Mutating a minibinder against mycothiol acetyltransferase

The target is mycothiol acetyltransferase from Micrococcales.

Target sequence: MTLSRSTTGGATQGRSAIRVRPAGEDDLASIARIERRAARGANLDQVRLAMADPGRLVVVATIDDAVAGWAKTHWWPYSDGPAPVGHYLGGITVDPEARRRGVGAALTQARMDWVSGRASFVCYVVNATNAASIALHRRWGFHEVARATSFHTIQFTGGSGVLLRAGLDGMPQEA

Starting binder sequence: MILKAKRFELRNGRDGVLSEIRDEDGDIQYIVEFRNPRGRLIAVRFTDASEALSLVDLLKDDSSH

Computed backbone of the complex, before any changes:
Amino acid sequence: MTLSRSTTGGATQGRSAIRVRPAGEDDLASIARIERRAARGANLDQVRLAMADPGRLVVVATIDDAVAGWAKTHWWPYSDGPAPVGHYLGGITVDPEARRRGVGAALTQARMDWVSGRASFVCYVVNATNAASIALHRRWGFHEVARATSFHTIQFTGGSGVLLRAGLDGMPQEA
Amino acid sequence: MILKAKRFELRNGRDGVLSEIRDEDGDIQYIVEFRNPRGRLIAVRFTDASEALSLVDLLKDDSSH
Repeated sequence: MTLSRSTTGGATQGRSAIRVRPAGEDDLASIARIERRAARGANLDQVRLAMADPGRLVVVATIDDAVAGWAKTHWWPYSDGPAPVGHYLGGITVDPEARRRGVGAALTQARMDWVSGRASFVCYVVNATNAASIALHRRWGFHEVARATSFHTIQFTGGSGVLLRAGLDGMPQEA
Repeated sequence: MILKAKRFELRNGRDGVLSEIRDEDGDIQYIVEFRNPRGRLIAVRFTDASEALSLVDLLKDDSSH
């Protein structure tokens, strides 16, 4: 969808703006609420530890200063079969009432930007049945590297997952 | 030589071990050991305790995908 703006200023100026920032302690209640609304759960102590880890990123996305989603990265410091040492996109949750407004894409872009300052590639693992996610991640240059029943400690419903990898140093050629 | 070892619990209830050792050069090393879902023993060695603890924290985190 192409967003268009009036040049005369406008009441719509802030409504479509999604902002992404590092999560802080005051965001934990919003993270818990979003997880409940999405029929999931988060261990808030583990989220707090991730926020304090310099090798990981935890972000929130806001619309009108209200948290609409959150995401994180992992650092896996060992290889496990085809899954390399490196940064991985971790979990992402978007408030069900904020879906289809670009919140997930904004959270993914922020994690890609953060990893690109630190590494030459990033990985993502996903259930092999999730063709939509696999196709969507090609937008950031992800390509399938392997399929397996597990990668690191991650398992997949149905017994099959896909490991995807994106290069991060190729962006200047597109500009 | 193992100086200390502590058991920890992965999110799925399985056990891992964090060990502090002195290597042949007298340097302190940290080893995180656990089994992956296929049953293979993984042992990861660190010179920095905070990096070892970061892996332990990640292994306890169940929101990975």

All structures and binding outcomes here come from computer models, and none has been measured.

1. Q: The binder's Ser54, on its helix, hydrogen bonds to the target's Asp53. What happens on mutating serine 54 to aspartate? A: The variant comes out far behind the starting design, our initial template, in the prediction. Asp54 finds no steady partner and the pose shifts. The binder's Asn36 gains packing on target Asp80, but contacts with the target's Thr153, Leu49 and Arg56 are lost. Replacing a hydrogen bond donor with a negative charge likely repels Asp53.

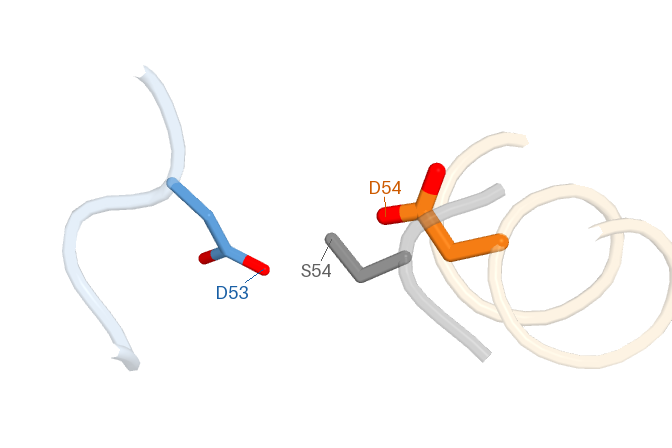
Serine 54 to aspartate beside target Asp53, with the old side chain in gray, the new one in orange and target residues in blue. Dashes in these pictures mark polar contacts in a single prediction; the description keeps to bonds found in a majority of the models.

2. Q: On the third strand, the binder's Asn36 hydrogen bonds to target Asp80. How does asparagine 36 to lysine fare? A: It is predicted to be deleterious. Lys36 packs on Asp80 and forms a salt bridge with it, but the binder's Arg38 trades its hydrogen bonds with target Ser150 for bonding to Thr149, and binder Leu55 loses target Tyr78. The longer side chain seems to cost its neighbors more than the charge pairing repays.

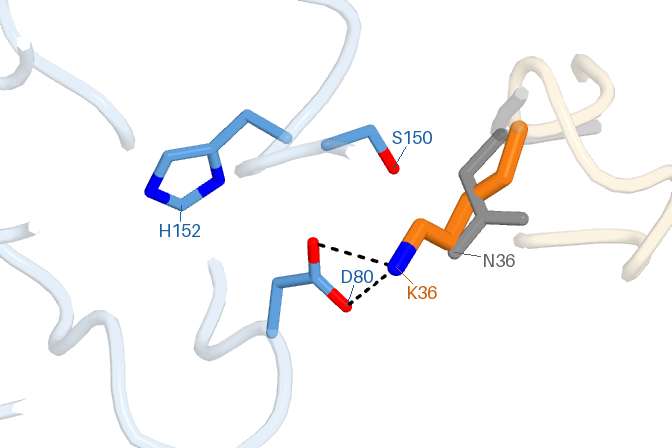
Asparagine 36 to lysine, with target Asp80, Ser150 and His152.

3. Q: The binder's Phe34 packs on the target's Tyr78 and Thr153, Asp57 on its Leu49, and Leu58 on its His74 and Trp76. What about phenylalanine 34 to serine, aspartate 57 to tryptophan and leucine 58 to glutamate together? A: This variant falls far behind in the prediction, and the model cannot place it reliably. Putting polar side chains against the target's aromatic rings is a plausible cause, though the mutations cannot be judged separately.

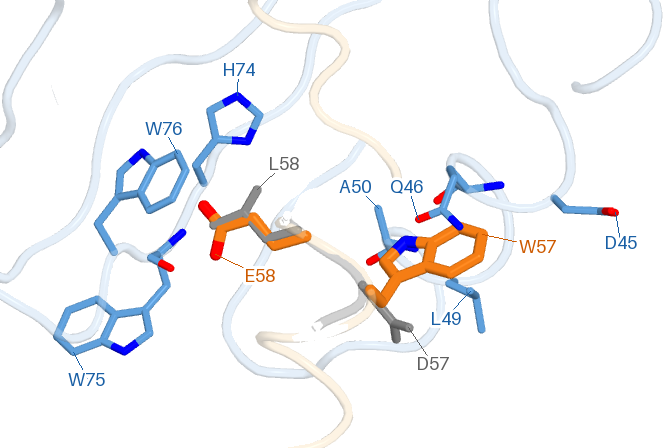
Leucine 58 to glutamate and aspartate 57 to tryptophan, near target Leu49, His74 and Trp76.

4. Q: In a binder loop, Pro37 rests on target Ser150, Thr153 and Gln155. Binder Ile42 lies against target Tyr78, and Asp57 against target Leu49. What comes of proline 37 to alanine, isoleucine 42 to leucine and aspartate 57 to tyrosine? A: The set is predicted to be strongly deleterious. No dependable pose emerges, so there are no contacts to explain which change matters.

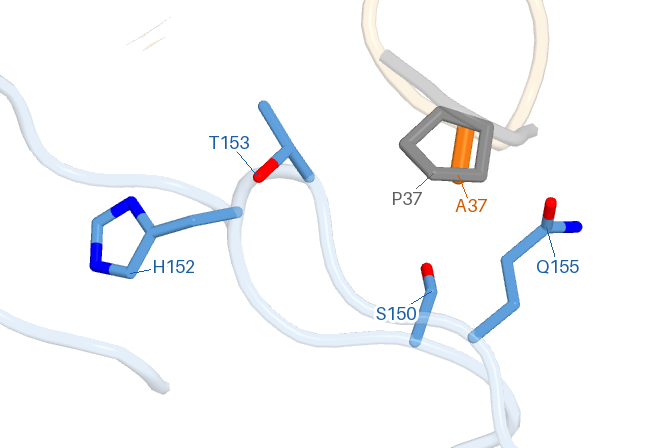
Proline 37 to alanine, with target Ser150, His152, Thr153 and Gln155.

5. Q: The binder's Val44 packs on target Tyr78, Ser54 bonds to target Asp53, and Leu58 meets target His74 and Trp76. How do valine 44 to isoleucine, serine 54 to threonine and leucine 58 to phenylalanine do? A: The prediction puts them far behind the template, with an uncertain binding arrangement. Each keeps the general chemistry but adds bulk, so crowding at one or more sites is possible.

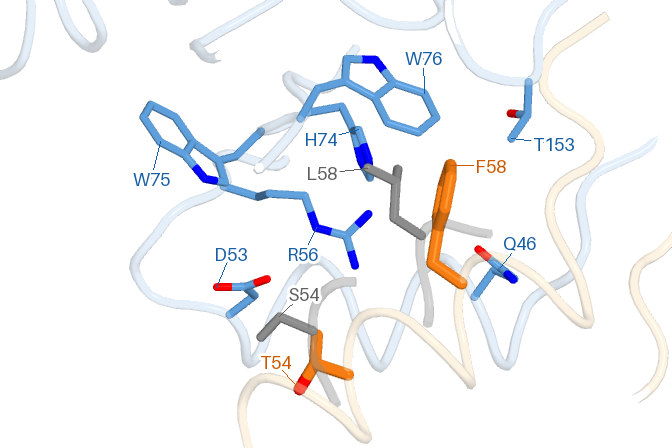
Leucine 58 to phenylalanine and serine 54 to threonine, near target Asp53, His74 and Trp76.

6. Q: The binder's helical Asp57 packs on target Leu49. What does aspartate 57 to asparagine do alone? A: It comes out ahead in the prediction and becomes the template. Asn57 keeps the Leu49 contact, and the binder's Asp61 gains packing on target Gln46. Asparagine has nearly the shape of aspartate without the charge, which probably sits more comfortably against a nonpolar leucine on a target helix that also carries the acidic Asp53.

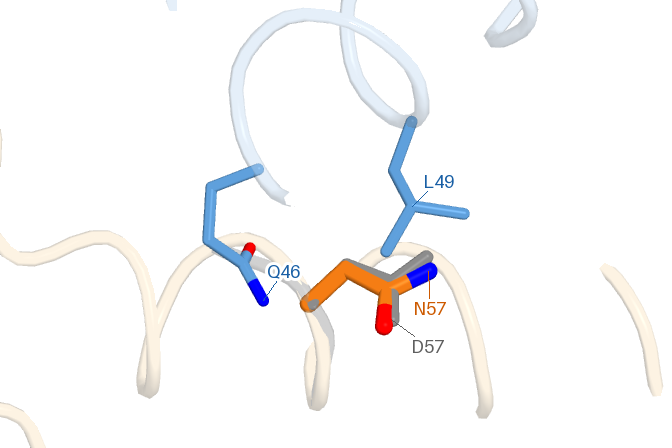
Aspartate 57 to asparagine, with target Gln46 and Leu49.

7. Q: Binder Leu10 only grazes target Thr153. In the binder's tail, Ser63 hydrogen bonds to target Lys72 through side chain and backbone, and His65 brushes target Gly90. What follows from leucine 10 to methionine, serine 63 to threonine and histidine 65 to tyrosine? A: The combination is predicted to be neutral, so the template stays. Met10 remains peripheral, and Thr63 leaves Lys72 to skim the target's Ile154 and Gln155. Tyr65 packs on target Val125, Ile154 and Phe156, while its backbone bonds to Asn127, Gln155 and Thr157. Gains at the tip may offset the loss at Lys72.

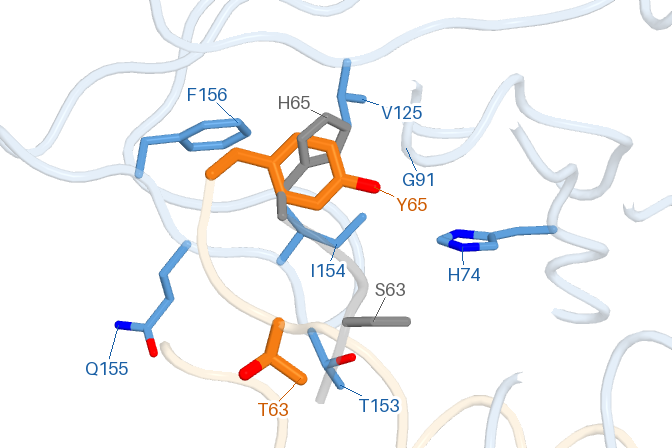
Histidine 65 to tyrosine and serine 63 to threonine, near target Val125, Ile154, Gln155 and Phe156.

8. Q: The ring of binder Phe34 lies against target Tyr78 and Thr153. What is the effect of phenylalanine 34 to glycine? A: A strongly deleterious one is predicted, and the binder no longer settles into a credible pose. Glycine removes the whole packing surface and may also loosen the strand, which suggests this side chain anchors the interface, the fold or both.

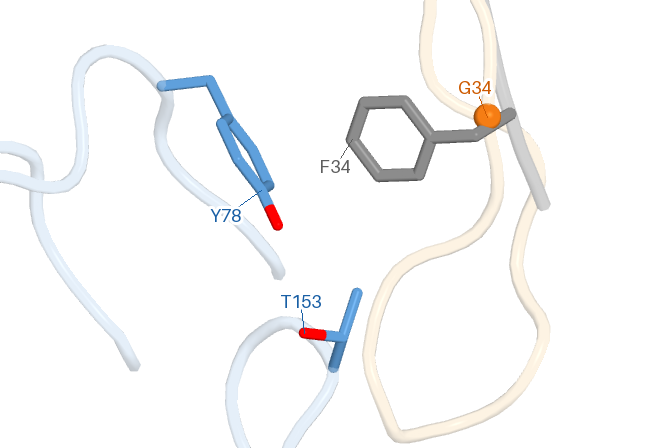
Phenylalanine 34 to glycine, with target Tyr78 and Thr153.

9. Q: Binder Asn36 still hydrogen bonds to target Asp80. How does asparagine 36 to leucine compare? A: It lands far behind in the prediction, without a trustworthy placement. Leucine is similar in size but offers the carboxylate no hydrogen bond. Taken with the lysine variant, this suggests the site needs a donor that is also compact.

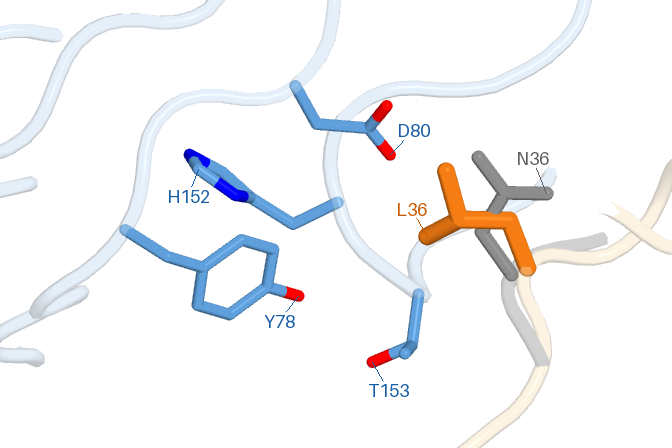
Asparagine 36 to leucine, with target Tyr78, Asp80, His152 and Thr153.

10. Q: Binder Pro37 touches target Ser150, Thr153 and Gln155, and Ile42 touches target Tyr78. Binder Asp61 packs on the target's Gln46 and forms salt bridges with its Arg56 and Lys72. What about proline 37 to serine, isoleucine 42 to tryptophan and aspartate 61 to glutamine? A: Together they are predicted to be highly deleterious, leaving the pose unresolved. Glutamine cannot make those salt bridges and tryptophan could crowd Tyr78, but no one mutation is isolated.

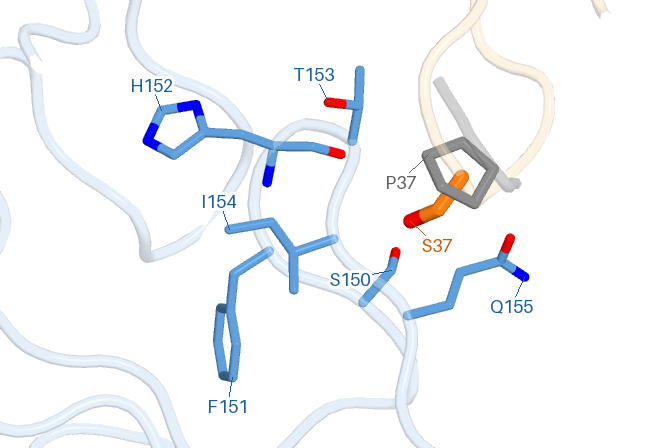
Proline 37 to serine, near target Ser150, Thr153 and Gln155.

11. Q: Binder Arg38 hydrogen bonds to the side chain and backbone of target Ser150, while Phe34 packs on target Tyr78 and Thr153, and Asn57 on target Leu49. How do phenylalanine 34 to isoleucine, arginine 38 to aspartate and asparagine 57 to threonine fare? A: The variant comes out far behind in the prediction and has no convincing pose. Aspartate lacks arginine's reach and donor groups, though the other changes could matter as much.

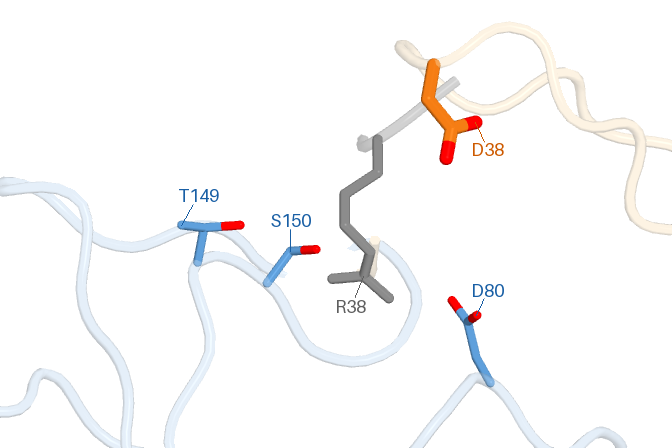
Arginine 38 to aspartate, with target Asp80, Thr149 and Ser150.

12. Q: What does phenylalanine 34 to isoleucine do by itself, where the binder meets target Tyr78 and Thr153? A: It too is predicted to be strongly deleterious, again with no reliable pose, so it alone could account for the previous result. Being hydrophobic is apparently not enough here. A branched side chain probably cannot reproduce the reach and flat face of the ring.

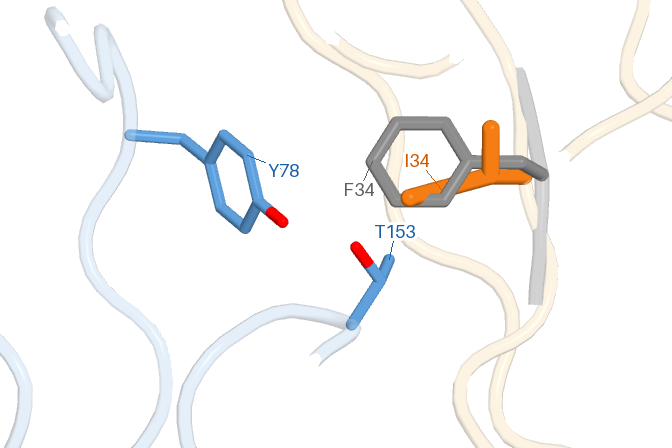
Phenylalanine 34 to isoleucine, with target Tyr78 and Thr153.

13. Q: The binder's Phe46 packs on the target's Pro77, Leu58 on its His74 and Trp76, and Leu59 on its Trp76 and Thr153. What results from phenylalanine 46 to tyrosine, leucine 58 to phenylalanine and leucine 59 to lysine? A: The prediction leaves this variant far behind, with its position on the target in doubt. A hydroxyl, extra bulk and a charge all enter a largely nonpolar patch, and any of them could disturb it.

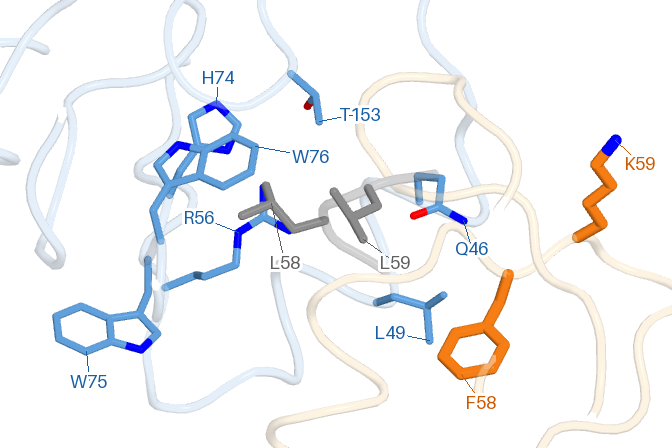
Leucine 58 to phenylalanine and leucine 59 to lysine, near target His74, Trp76 and Thr153.

14. Q: Binder Leu58 packs on target His74 and Trp76, Asp62 has no steady partner, and Ser64 lightly touches target Lys72 and His74. What about leucine 58 to lysine, aspartate 62 to threonine and serine 64 to aspartate? A: They are predicted to be very deleterious, and no clear pose is found. Position 58 is the natural suspect, since it has the most packing to lose, but the tail changes cannot be excluded.

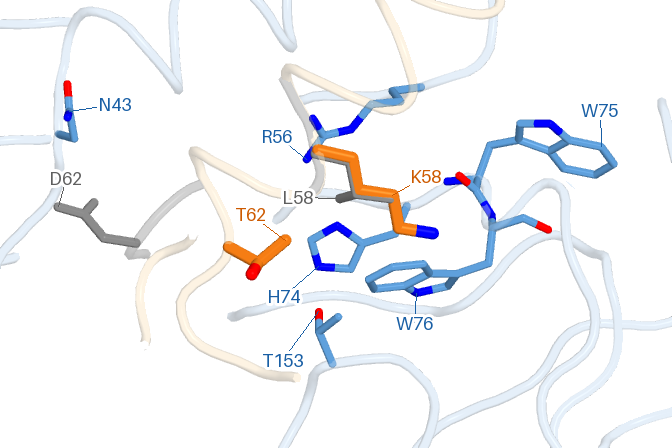
Leucine 58 to lysine and aspartate 62 to threonine, near target Arg56, His74 and Trp76.

15. Q: Binder Pro37 packs on target Ser150, Thr153 and Gln155, Ser63 bonds to target Lys72, and His65 grazes target Gly90. How do proline 37 to alanine, serine 63 to leucine and histidine 65 to glutamine do? A: The variant comes out ahead in the prediction, and all three mutations enter the template. Ala37 packs on Thr153 and Gln155, and its backbone bonds to Gln155 and the backbone of target His152. Leu63 packs on target His74, Trp76 and Ile154, while the backbone of binder Asp62 now bonds to Lys72. Gln65 bonds to the target backbone at Leu89 and Val125 and packs on Gly90 and Tyr124. Removing proline frees a backbone NH, and the tail seems better anchored, but the credit cannot be divided. Ala37 also appeared in variant 4, whose drop may therefore stem from its other mutations.

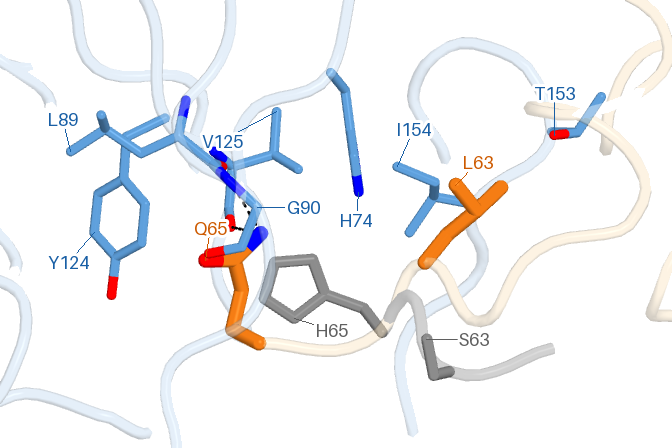
Histidine 65 to glutamine and serine 63 to leucine, near target His74, Leu89, Tyr124, Val125 and Ile154.

16. Q: Binder Val44 packs on target Tyr78, Ser54 bonds to target Asp53, and Gln65 bonds to target Leu89 and Val125 beside Gly90 and Tyr124. What comes of valine 44 to tyrosine, serine 54 to lysine and glutamine 65 to tyrosine? A: A large deleterious effect is predicted, with no dependable pose. Tyr65 was tolerated in variant 7, albeit in a different tail, so added bulk at 44 or 54 may be the problem.

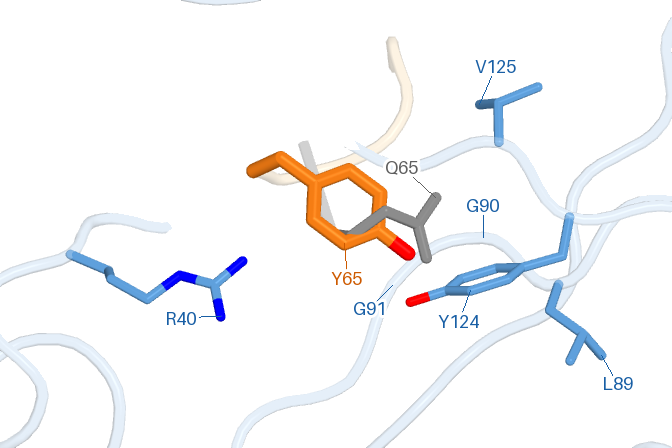
Glutamine 65 to tyrosine, near target Leu89, Gly90, Tyr124 and Val125.

17. Q: Binder Phe34 meets target Tyr78 and Thr153, Leu58 meets target His74 and Trp76, and the Asp62 backbone bonds to target Lys72. What about phenylalanine 34 to tyrosine, leucine 58 to phenylalanine and aspartate 62 to glutamate? A: This variant ends up far behind in the prediction and cannot be placed with confidence. Every variant carrying Phe58 does poorly, hinting at limited room, though that mutation is never tested alone.

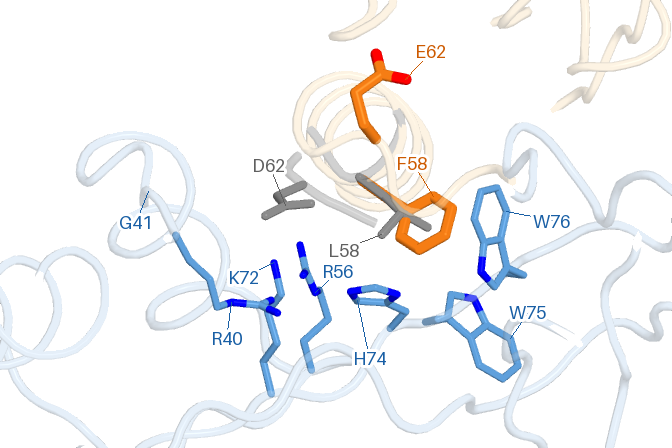
Leucine 58 to phenylalanine and aspartate 62 to glutamate, near target Lys72, His74 and Trp76.

The best design overall is variant 15, which combines proline 37 to alanine, aspartate 57 to asparagine, serine 63 to leucine and histidine 65 to glutamine. It comes out far ahead of the starting design in the prediction, with a confidently modelled interface.

Final binder sequence: MILKAKRFELRNGRDGVLSEIRDEDGDIQYIVEFRNARGRLIAVRFTDASEALSLVNLLKDDLSQ

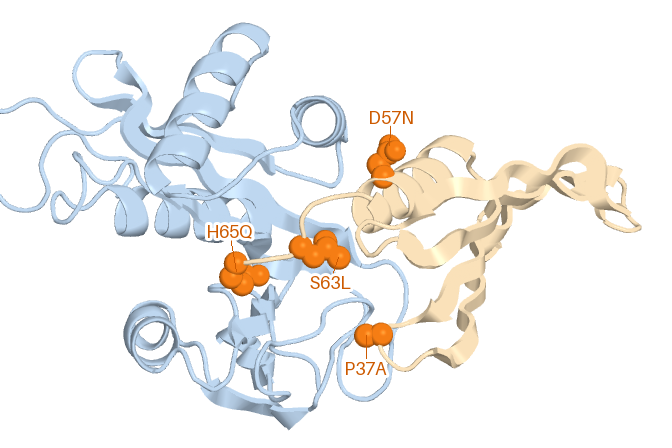
The final complex, with the target in pale blue, the binder in pale orange and the side chains that differ from the start as orange spheres.

The predictions favor a close nonpolar fit over the target's His74, Trp76, Pro77, Tyr78 and Thr153. The binder supplies it with Phe34, Ile42, Val44 and Phe46 on its strands and Leu55, Leu58 and Leu59 on its helix. The evidence is most direct for Phe34, where neither glycine nor isoleucine can stand in.

Around that patch, they favor compact donors at binder positions 36 and 54, facing target Asp80 and Asp53, and neutral asparagine at 57 against target Leu49. The best design also keeps Arg38 on target Ser150 and Asp61 between target Arg56 and Lys72. Favored as a group are alanine at 37 for backbone bonding, leucine at 63 to extend the nonpolar patch, and glutamine at 65 to reach the target's backbone.

The predictions argue against losing the ring at binder position 34, placing a long or nonpolar side chain at 36, and putting negative charge at 54 or 57. Extra bulk or charge in the central patch also looks risky, although that evidence comes from combined mutations.